The target is a DinB-like domain-containing protein from Thermosporothrix.

Target sequence: MDSRNILYPTIKRNTGVILQQTDTLKNEDSFLQPPVRGNCMNWILGHILCFRERMLFILGNTQLALPETTRTLYTRDSEPITRYDPQLPTLEQLLSELKRAQALLKESLQAATPELLTQEVNGDTVLSLLHQMVWHETYHVGQLELLRQLAGTNDKVI

Starting binder sequence: MKAFDDLDDVEFDQILAEIAINNLKGGGLTEEEKEELEEVAEEAKDTGNYSPLAALIRRLRRRLRRRR

Predicted starting complex, target first:
């Protein structure tokens, strides 16, 4: 077994934490703004989802098939998201797609060839890039706890 | 080499395209598809806009998947 074996367990754990931190919340709660610089929960979840599609794209999988509008809503420099509008996925839709993306990533990581994973890119390997992308997802998953508290839950779910 | 956090969206899209094009090698593309891929890849490189190339790659991957 190679070092890819850590990628999926981390993604699975991250999905579990996402589900725990969003439990009992309504869509409206995902747009609550921190009182300091930062993004709402909707943006964070959408950003994670779009990078899951990018990981799938690296692995040759196009089945997630997010709308182009979704891909543009959650970029690093996107406009602030402060309230729901029809172009935005809802919290329920984001959670459903994150679970679907997890299942596709399980399949795609198992099927990835050594040739793909050892391909040189950005001065390292495709495998190294995937590890960095999972780290990035984990960073954002870590932001969810504080955002959850904005809804007044005042609880500890992890 | 650049850290992941130092890549802008265009640089990242270029990296994704490089990986995908290499993955498509020997995948049963028609001559027309190879020509289209080359043309769209050159346009992306010239403009810095990789969205059309990504869309083409997704379309080609779906077609190849249906043949399998």
């Amino acid at each position: 077994m190679d070092s890819r074996n850590i990628l999926y367990p981390t993604i699975k754990r991250n999905t579990g934490v996402i589900l725990q931190q969003t439990d009992t919340l309504k869509n409206e709660d995902s747009f609550l703004q921190p009182p300091v610089r930062g993004n709402c929960m909707n943006w964070i979840l959408g950003h994670i989802l779009c990078f899951r599609e990018r990981m799938l794209f690296i692995l040759g999988n196009t089945q997630l098939a997010l709308p182009e509008t979704t891909r543009t809503l959650y970029t690093r420099d996107s406009e602030p998201i402060t309230r729901y509008d029809p172009q935005l996925p809802t919290l329920e839709q984001l959670l459903s797609e994150l679970k679907r993306a997890q299942a596709l990533l399980k399949e795609s990581l198992q099927a990835a060839t050594p040739e793909l994973l050892t391909q040189e890119v950005n001065g390292d390997t495709v495998l190294s890039l995937l590890h960095q992308m999972v780290w990035h997802e984990t960073y954002h998953v870590g932001q969810l706890e504080l955002l959850r508290q904005l809804a007044g839950t005042n609880d500890k779910v992890i | 080499m650049k850290a992941f956090d130092d890549l802008d969206d265009v640089e990242f899209d270029q990296i994704l395209a490089e990986i995908a094009i290499n993955n498509l090698k020997g995948g049963g593309l028609t001559e027309e598809e190879k020509e289209e891929l080359e043309e769209v890849a050159e346009e992306a490189k010239d403009t810095g806009n990789y969205s059309p190339l990504a869309a083409l790659i997704r379309r080609l991957r779906r077609r190849l998947r249906r043949r399998r």

All structures and effects described here are computed predictions, and none has been confirmed by experiment.

## Mutant 1: R61->I

R61->I is predicted to render the binder far less potent at binding the target. In the binder's third helix, R61 lies against target G60 and T62 and hydrogen bonds to the backbone of target F57. Isoleucine keeps the packing, but its side chain cannot donate a hydrogen bond, which plausibly explains the loss. The starting design stays in place.

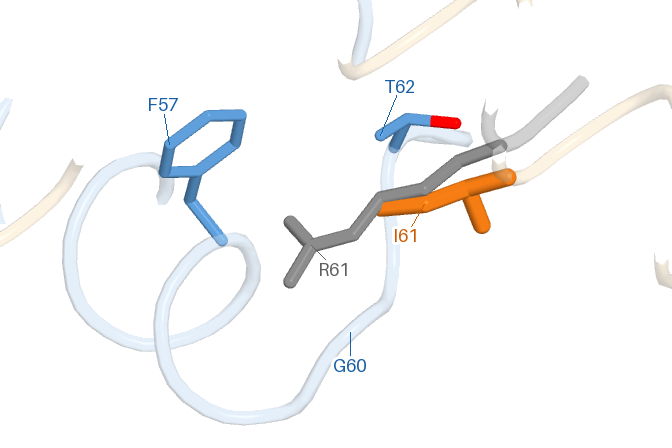
R61->I beside target F57, G60 and T62, with the old side chain in gray, the new one in orange and target residues in blue. Only one of the repeated predictions is pictured each time, with dashes for its possible hydrogen bonds; the text goes by what most predictions agree on, which may be fewer bonds.

## Mutant 2: L7->W

The expected effect of L7->W is that binding gets much weaker. L7 sits in the binder's N-terminal loop, where its backbone hydrogen bonds to target R76. Tryptophan keeps that bond and reaches target N122, but binder M1 loses its hold on target N122, G123 and D124. The bulky ring may be displacing the tip of the loop, and the mutation is dropped.

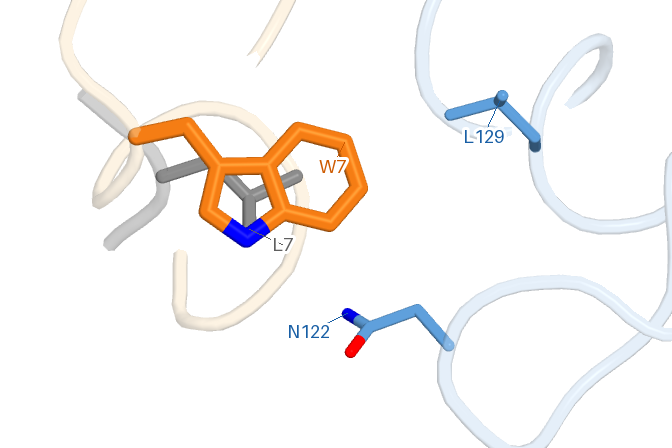
L7->W with target N122 and L129.

## Mutant 3: A54->Q

A54->Q is likely an improvement. In the binder's third helix, A54 only grazes target F57, while the longer glutamine rests against it. Covering more of that aromatic side chain is a reasonable explanation, since glutamine has methylene groups to pack with despite its polar tip. Q54 is carried forward in the best design so far.

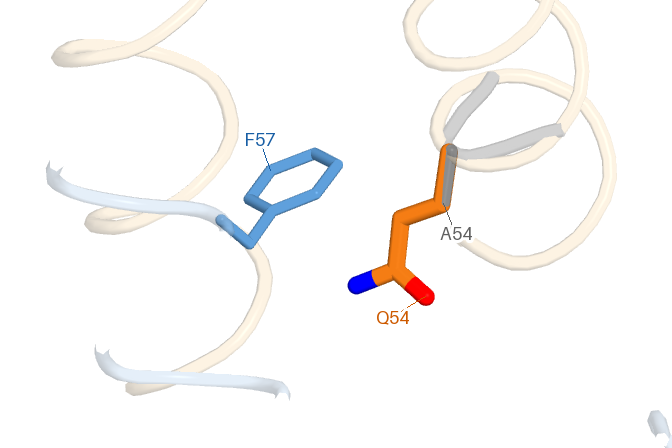
A54->Q next to target F57.

## Mutant 4: F4->Y + I19->V

If F4->Y + I19->V were made, binding would probably be badly compromised. Binder F4 nestles among target F51, Q132, M133 and H136. Tyrosine leaves that pocket and merely brushes target R76, and binder K2 loses its backbone hydrogen bond to target N122. In the first helix, V19 retains the contacts of I19 with target I58, V121 and V126. I suspect the added hydroxyl suits the largely nonpolar pocket poorly, though the pair cannot be separated. Neither mutation is kept.

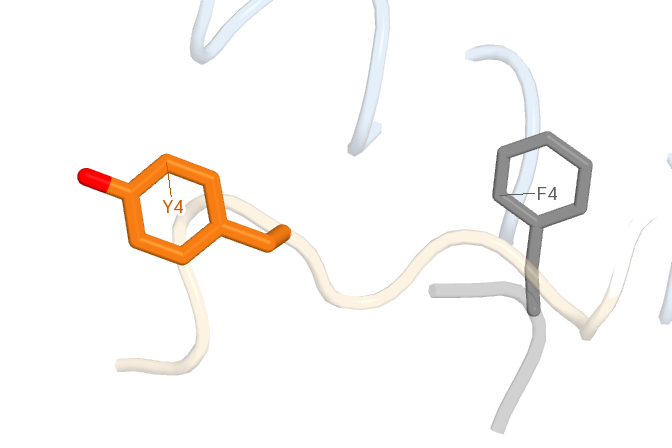
F4->Y with the old binder laid onto the new pose, where no target residue is close enough to be drawn.

## Mutant 5: D5->E

D5->E is expected to make the binder more potent. In the N-terminal loop, D5 makes only glancing contact with target R76 and W135, whereas E5 forms a backbone hydrogen bond to R76. Binder D9, S51 and R58 also pick up contacts with target T75, E68 and A65, respectively, although binder F4 loses its backbone bond to target Q132. Since the charge is unchanged, the benefit may come indirectly from how the loop settles. E5 joins Q54 in the best design so far.

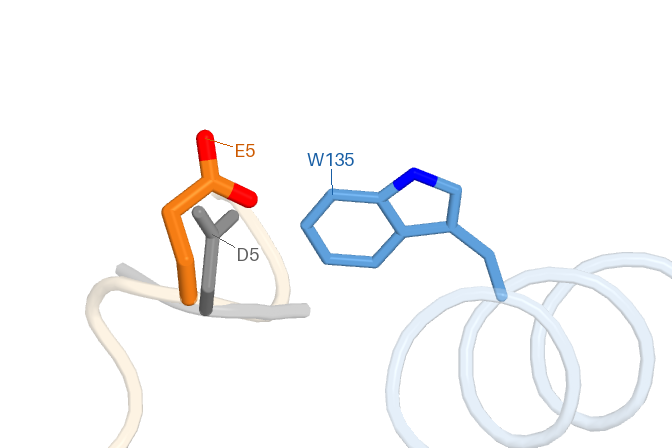
D5->E near target W135.

## Mutant 6: F4->R + F12->W

The predicted effect of F4->R + F12->W is that binding gets much weaker. Arginine abandons the pocket that binder F4 fills, leaving just a light touch on target Q132, and the loop loses backbone bonds to target N122 and R76. In the first helix, W12 meets the same target residues as F12: F51, R54, L129 and M133. The cost of burying a charge makes R4 the more obvious suspect, but W12 is not tested alone. Both are discarded.

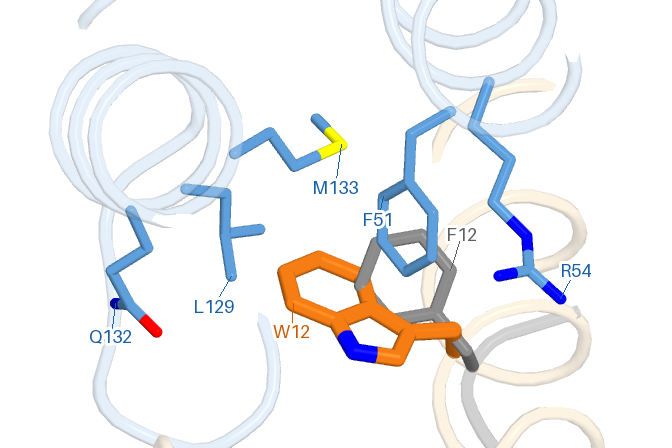
F12->W among target F51, R54, L129, Q132 and M133.

## Mutant 7: D6->L + R58->L

D6->L + R58->L is likely a major setback. From the third helix, binder R58 forms a salt bridge with target E53 and lies along target F57, T62 and A65. Leucine retains only T62, and binder Q54 also comes off target F57. In the loop, D6 has no stable partner and L6 scarcely reaches target R76. Losing arginine's charge and reach could explain the result, though the loop mutation may contribute. Neither is retained.

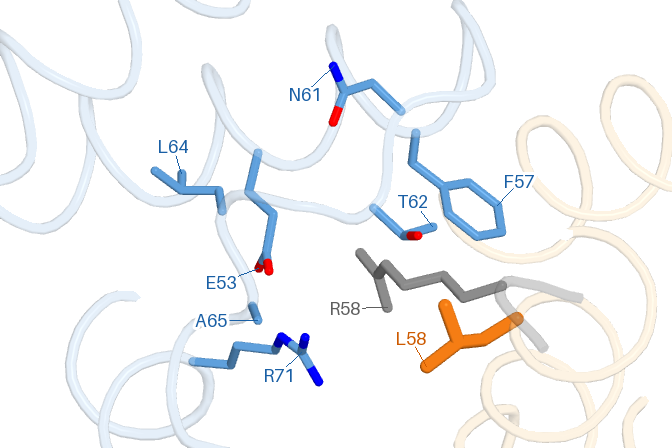
R58->L with surrounding target residues, including E53, F57, T62, A65 and R71.

## Mutant 8: L7->D + N49->R

With L7->D + N49->R, binding would probably be severely compromised. Binder D7 loses the backbone hydrogen bond that L7 makes to target R76, and binder M1 and K2 let go of target N122. In another binder loop, N49 only skims target E68, and R49 finds no lasting contact. The pattern suggests a disturbed N-terminal loop, without establishing which mutation is responsible. The best design so far is unchanged.

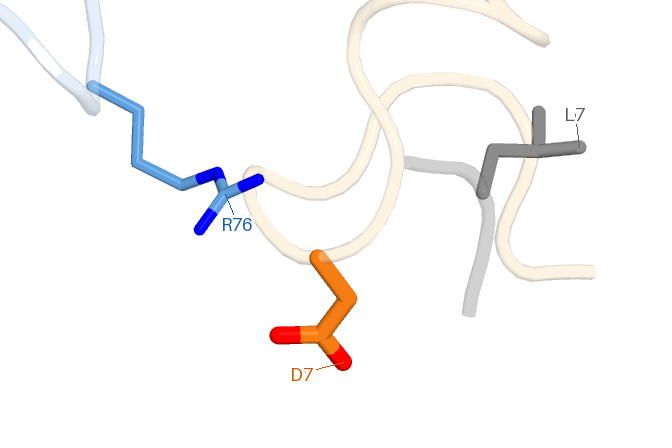
L7->D near target R76, with the old binder laid onto the new pose.

## Mutant 9: S51->Q

S51->Q is predicted to leave the binder neither more nor less potent. At this third-helix position, serine and glutamine both touch target E68 and hydrogen bond to target R71. Binder R58 loses contact with target T62, with little apparent consequence. Either polar side chain seems able to do the job, and S51 stays.

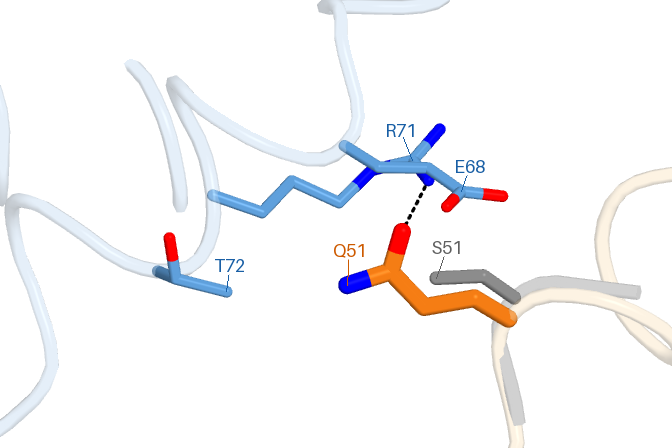
S51->Q beside target E68, R71 and T72.

## Mutant 10: Q54->F

The expected effect of Q54->F is that binding gets neither stronger nor weaker. Phenylalanine leans on target F57 as glutamine does, consistent with reach mattering more than aromaticity here. Elsewhere, binder F4 regains its backbone bond to target Q132, while binder D9 and D13 lose their salt bridges to target R54. These changes may offset each other. The binder keeps Q54.

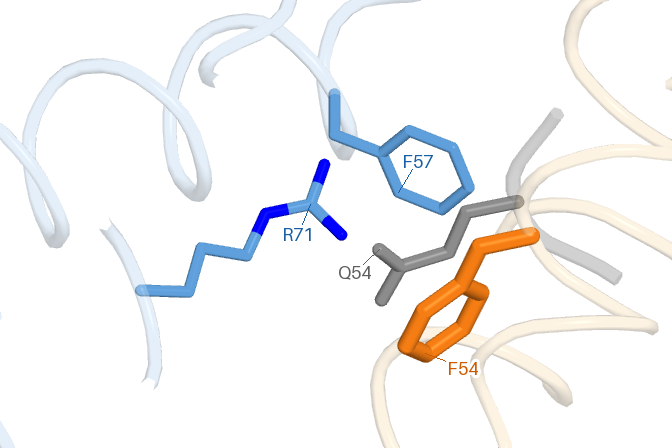
Q54->F with target F57 and R71.

## Mutant 11: M1->F + R61->Y

M1->F + R61->Y is likely a setback. At the binder's N-terminus, F1 holds on to target G123 but loses N122. Binder Y61 still covers target G60 and T62 but, like isoleucine earlier, lacks the hydrogen bond to the target's F57 backbone. That supports a role for arginine's donor group, although the terminal mutation and lost bonds to target R76 and R54 could matter too. The pair is set aside.

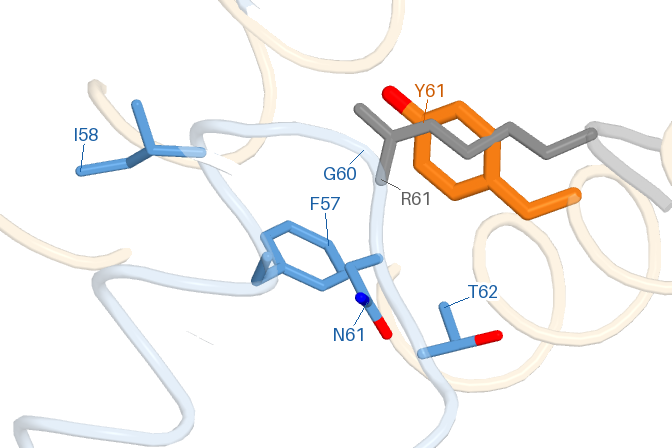
R61->Y beside target F57, I58, G60, N61 and T62.

## Mutant 12: L16->V

If L16->V were made, binding would probably be about the same. L16, in the binder's first helix, contacts target R54, F57 and I58. The smaller valine gives up R54 but keeps F57 and I58, while binder D9 gains a hydrogen bond to the backbone of target R76. Leucine's full bulk appears dispensable, but with no clear gain, the best design so far retains L16.

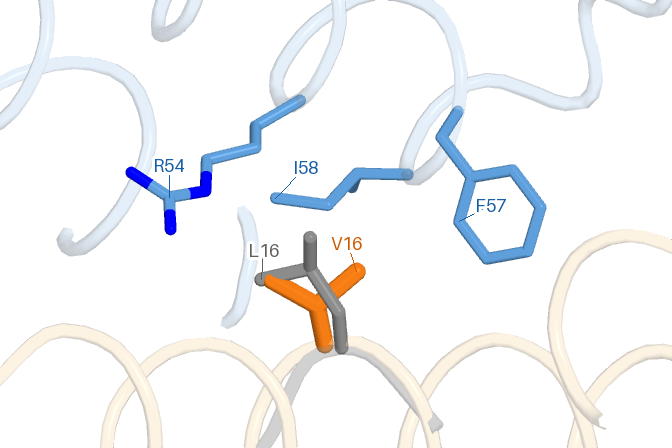
L16->V against target R54, F57 and I58.

## Mutant 13: D13->S + E18->I

D13->S + E18->I is predicted to render the binder far less potent. Both positions are in the first helix. Serine removes the D13 salt bridge to target R54, while isoleucine makes fuller contact with target V121 than E18 does. The whole binder shifts, with F4 losing target F51 and the N-terminus releasing target N122. D13 may help align the helix, but its bridge also disappears with Q54->F at no clear cost, so that loss alone is an incomplete explanation. Both mutations are dropped.

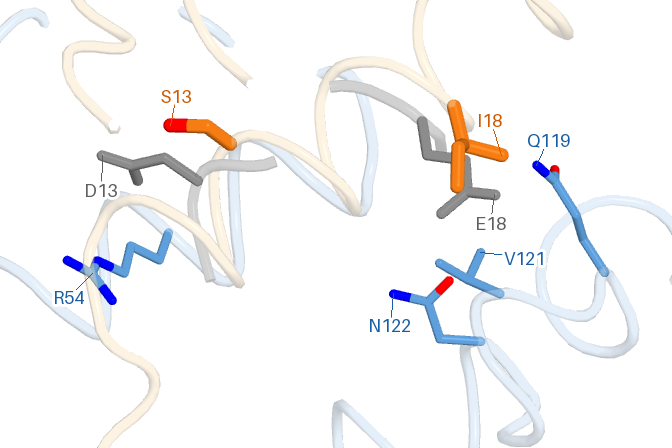
D13->S + E18->I with target R54, Q119, V121 and N122.

## Mutant 14: I19->L

The predicted effect of I19->L is that binding gets weaker. Binder I19 fits a hydrophobic patch made of target I58, V121 and V126. Leucine keeps V126 but trades the others for target Q119. Binder I15 also loses target V121, and the hydrogen bond to target Q119 passes from binder N22 to N23. Since valine preserves the original contacts in mutant 4, this patch may prefer a side chain branched at the beta carbon. I19 stays.

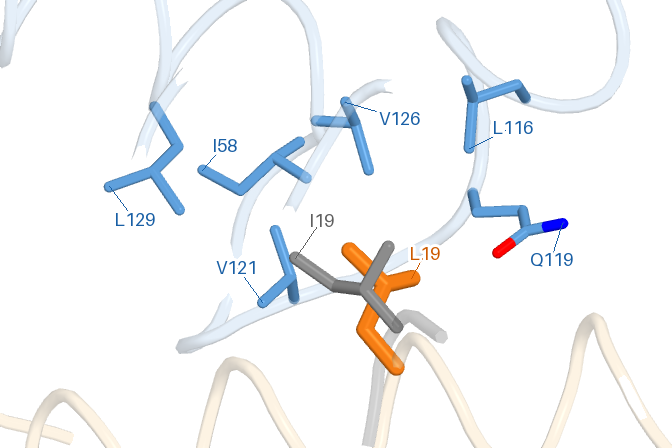
I19->L among target I58, L116, Q119, V121, V126 and L129.

## Mutant 15: L16->A + R66->A

L16->A + R66->A is likely an improvement. Binder A16 still meets target F57 and I58, though no longer R54. Binder D9 now rests against target R54 and hydrogen bonds to the target's R76 backbone, and binder F12 reaches target I58. Position 66, in the third helix, has no persistent target contact before or after.

A smaller residue at 16 may let its neighbors settle closer. However, valine gives the same D9 hydrogen bond without a benefit, and removing the charge at 66 could also matter, so the credit belongs to the pair. Both enter the best design so far.

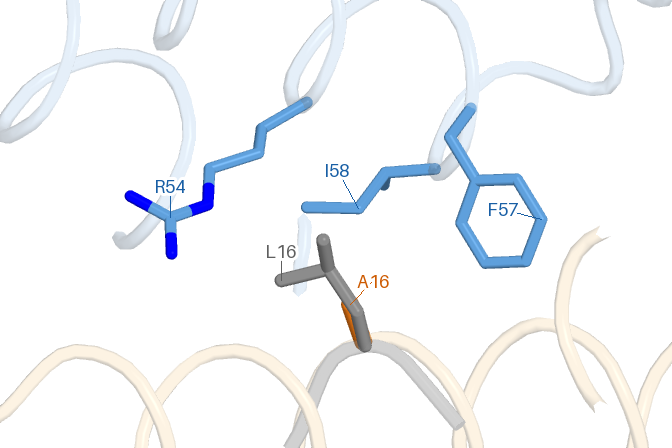
L16->A beside target R54, F57 and I58.

## Mutant 16: K2->L + R58->Y

If K2->L + R58->Y were made, binding would probably be greatly compromised. Like leucine before it, binder Y58 keeps target T62 but loses the salt bridge to target E53 and the contacts with F57 and A65. In the loop, L2 lacks the backbone bond of K2 to target N122, and binder E5 loses its bond to target R76. Separate parts of the interface suffer, so either mutation could be responsible. Neither is kept.

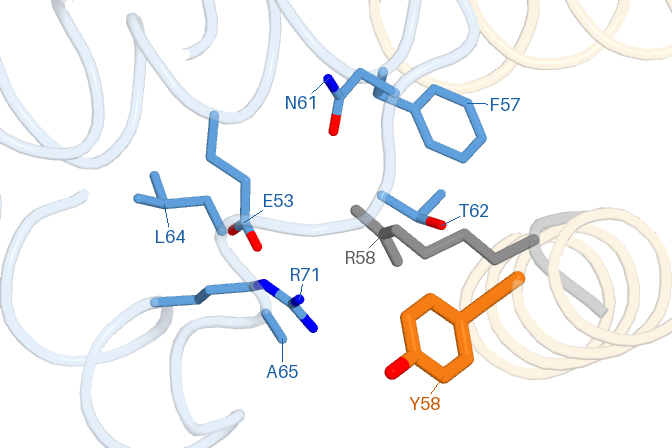
R58->Y with nearby target residues, including E53, F57, T62, A65 and R71.

## Mutant 17: G26->K

G26->K is expected to make the binder neither more nor less potent. G26, in the binder's first helix, has no regular contact with the target, while lysine reaches target E115 and forms a salt bridge. The cost of desolvating the charges and restraining a flexible side chain may cancel what the bridge offers. G26 stays.

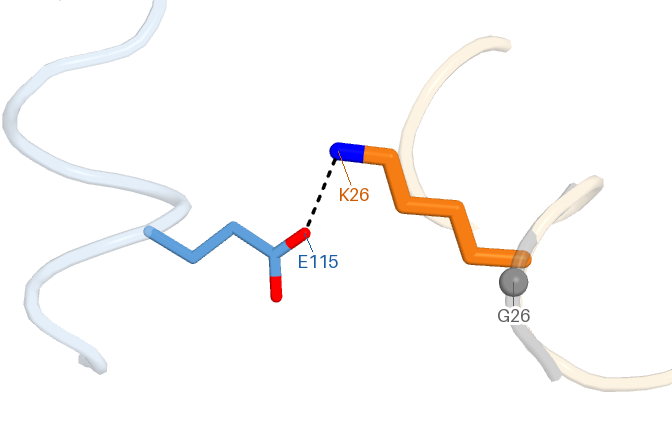
G26->K next to target E115.

## The resulting design and what the target wants

The best design overall carries D5->E + L16->A + A54->Q + R66->A. It is predicted to bind far better than the starting design, and its interface is modelled with confidence.

Final binder sequence: MKAFEDLDDVEFDQIAAEIAINNLKGGGLTEEEKEELEEVAEEAKDTGNYSPLQALIRRLRRRLRARR

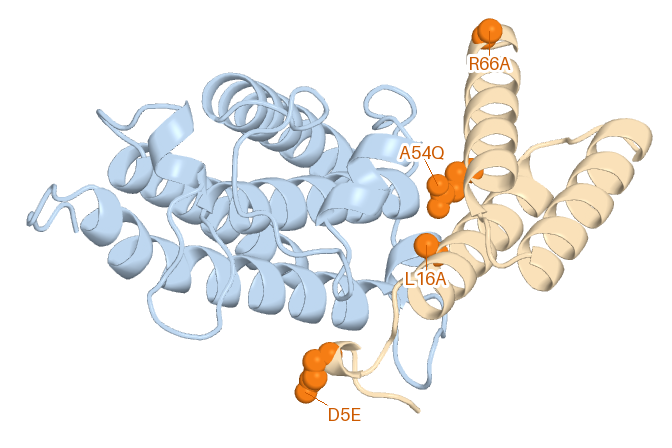
The whole final complex, with the target in pale blue, the binder in pale orange and side chains that differ from the start as orange spheres.

The predictions favor a hydrophobic center with closely fitted shapes. That means phenylalanine at binder position 4, against target F51, Q132, M133 and H136, with binder F12 alongside and isoleucine at 19 on target I58, V121 and V126. Binder position 16 can be as small as alanine, while 54 benefits from enough length to reach target F57, as glutamine or phenylalanine does.

Around that center, they favor arginine at binder 58 for target E53 and at 61 for the target's F57 backbone. The best design also keeps acidic D9 and D13 facing target R54, and an N-terminal loop, with E5 and L7, whose backbone bonds to target N122 and R76.

The predictions argue against tryptophan at binder 7, leucine at 19 and isoleucine at 61. With less certainty, because the mutations come in pairs, they also disfavor a hydroxyl or charge at 4 and leucine or tyrosine at 58. Many of the largest predicted losses coincide with the N-terminus leaving target N122, so check that loop after any mutation, and do not assume that an extra salt bridge at the rim will help.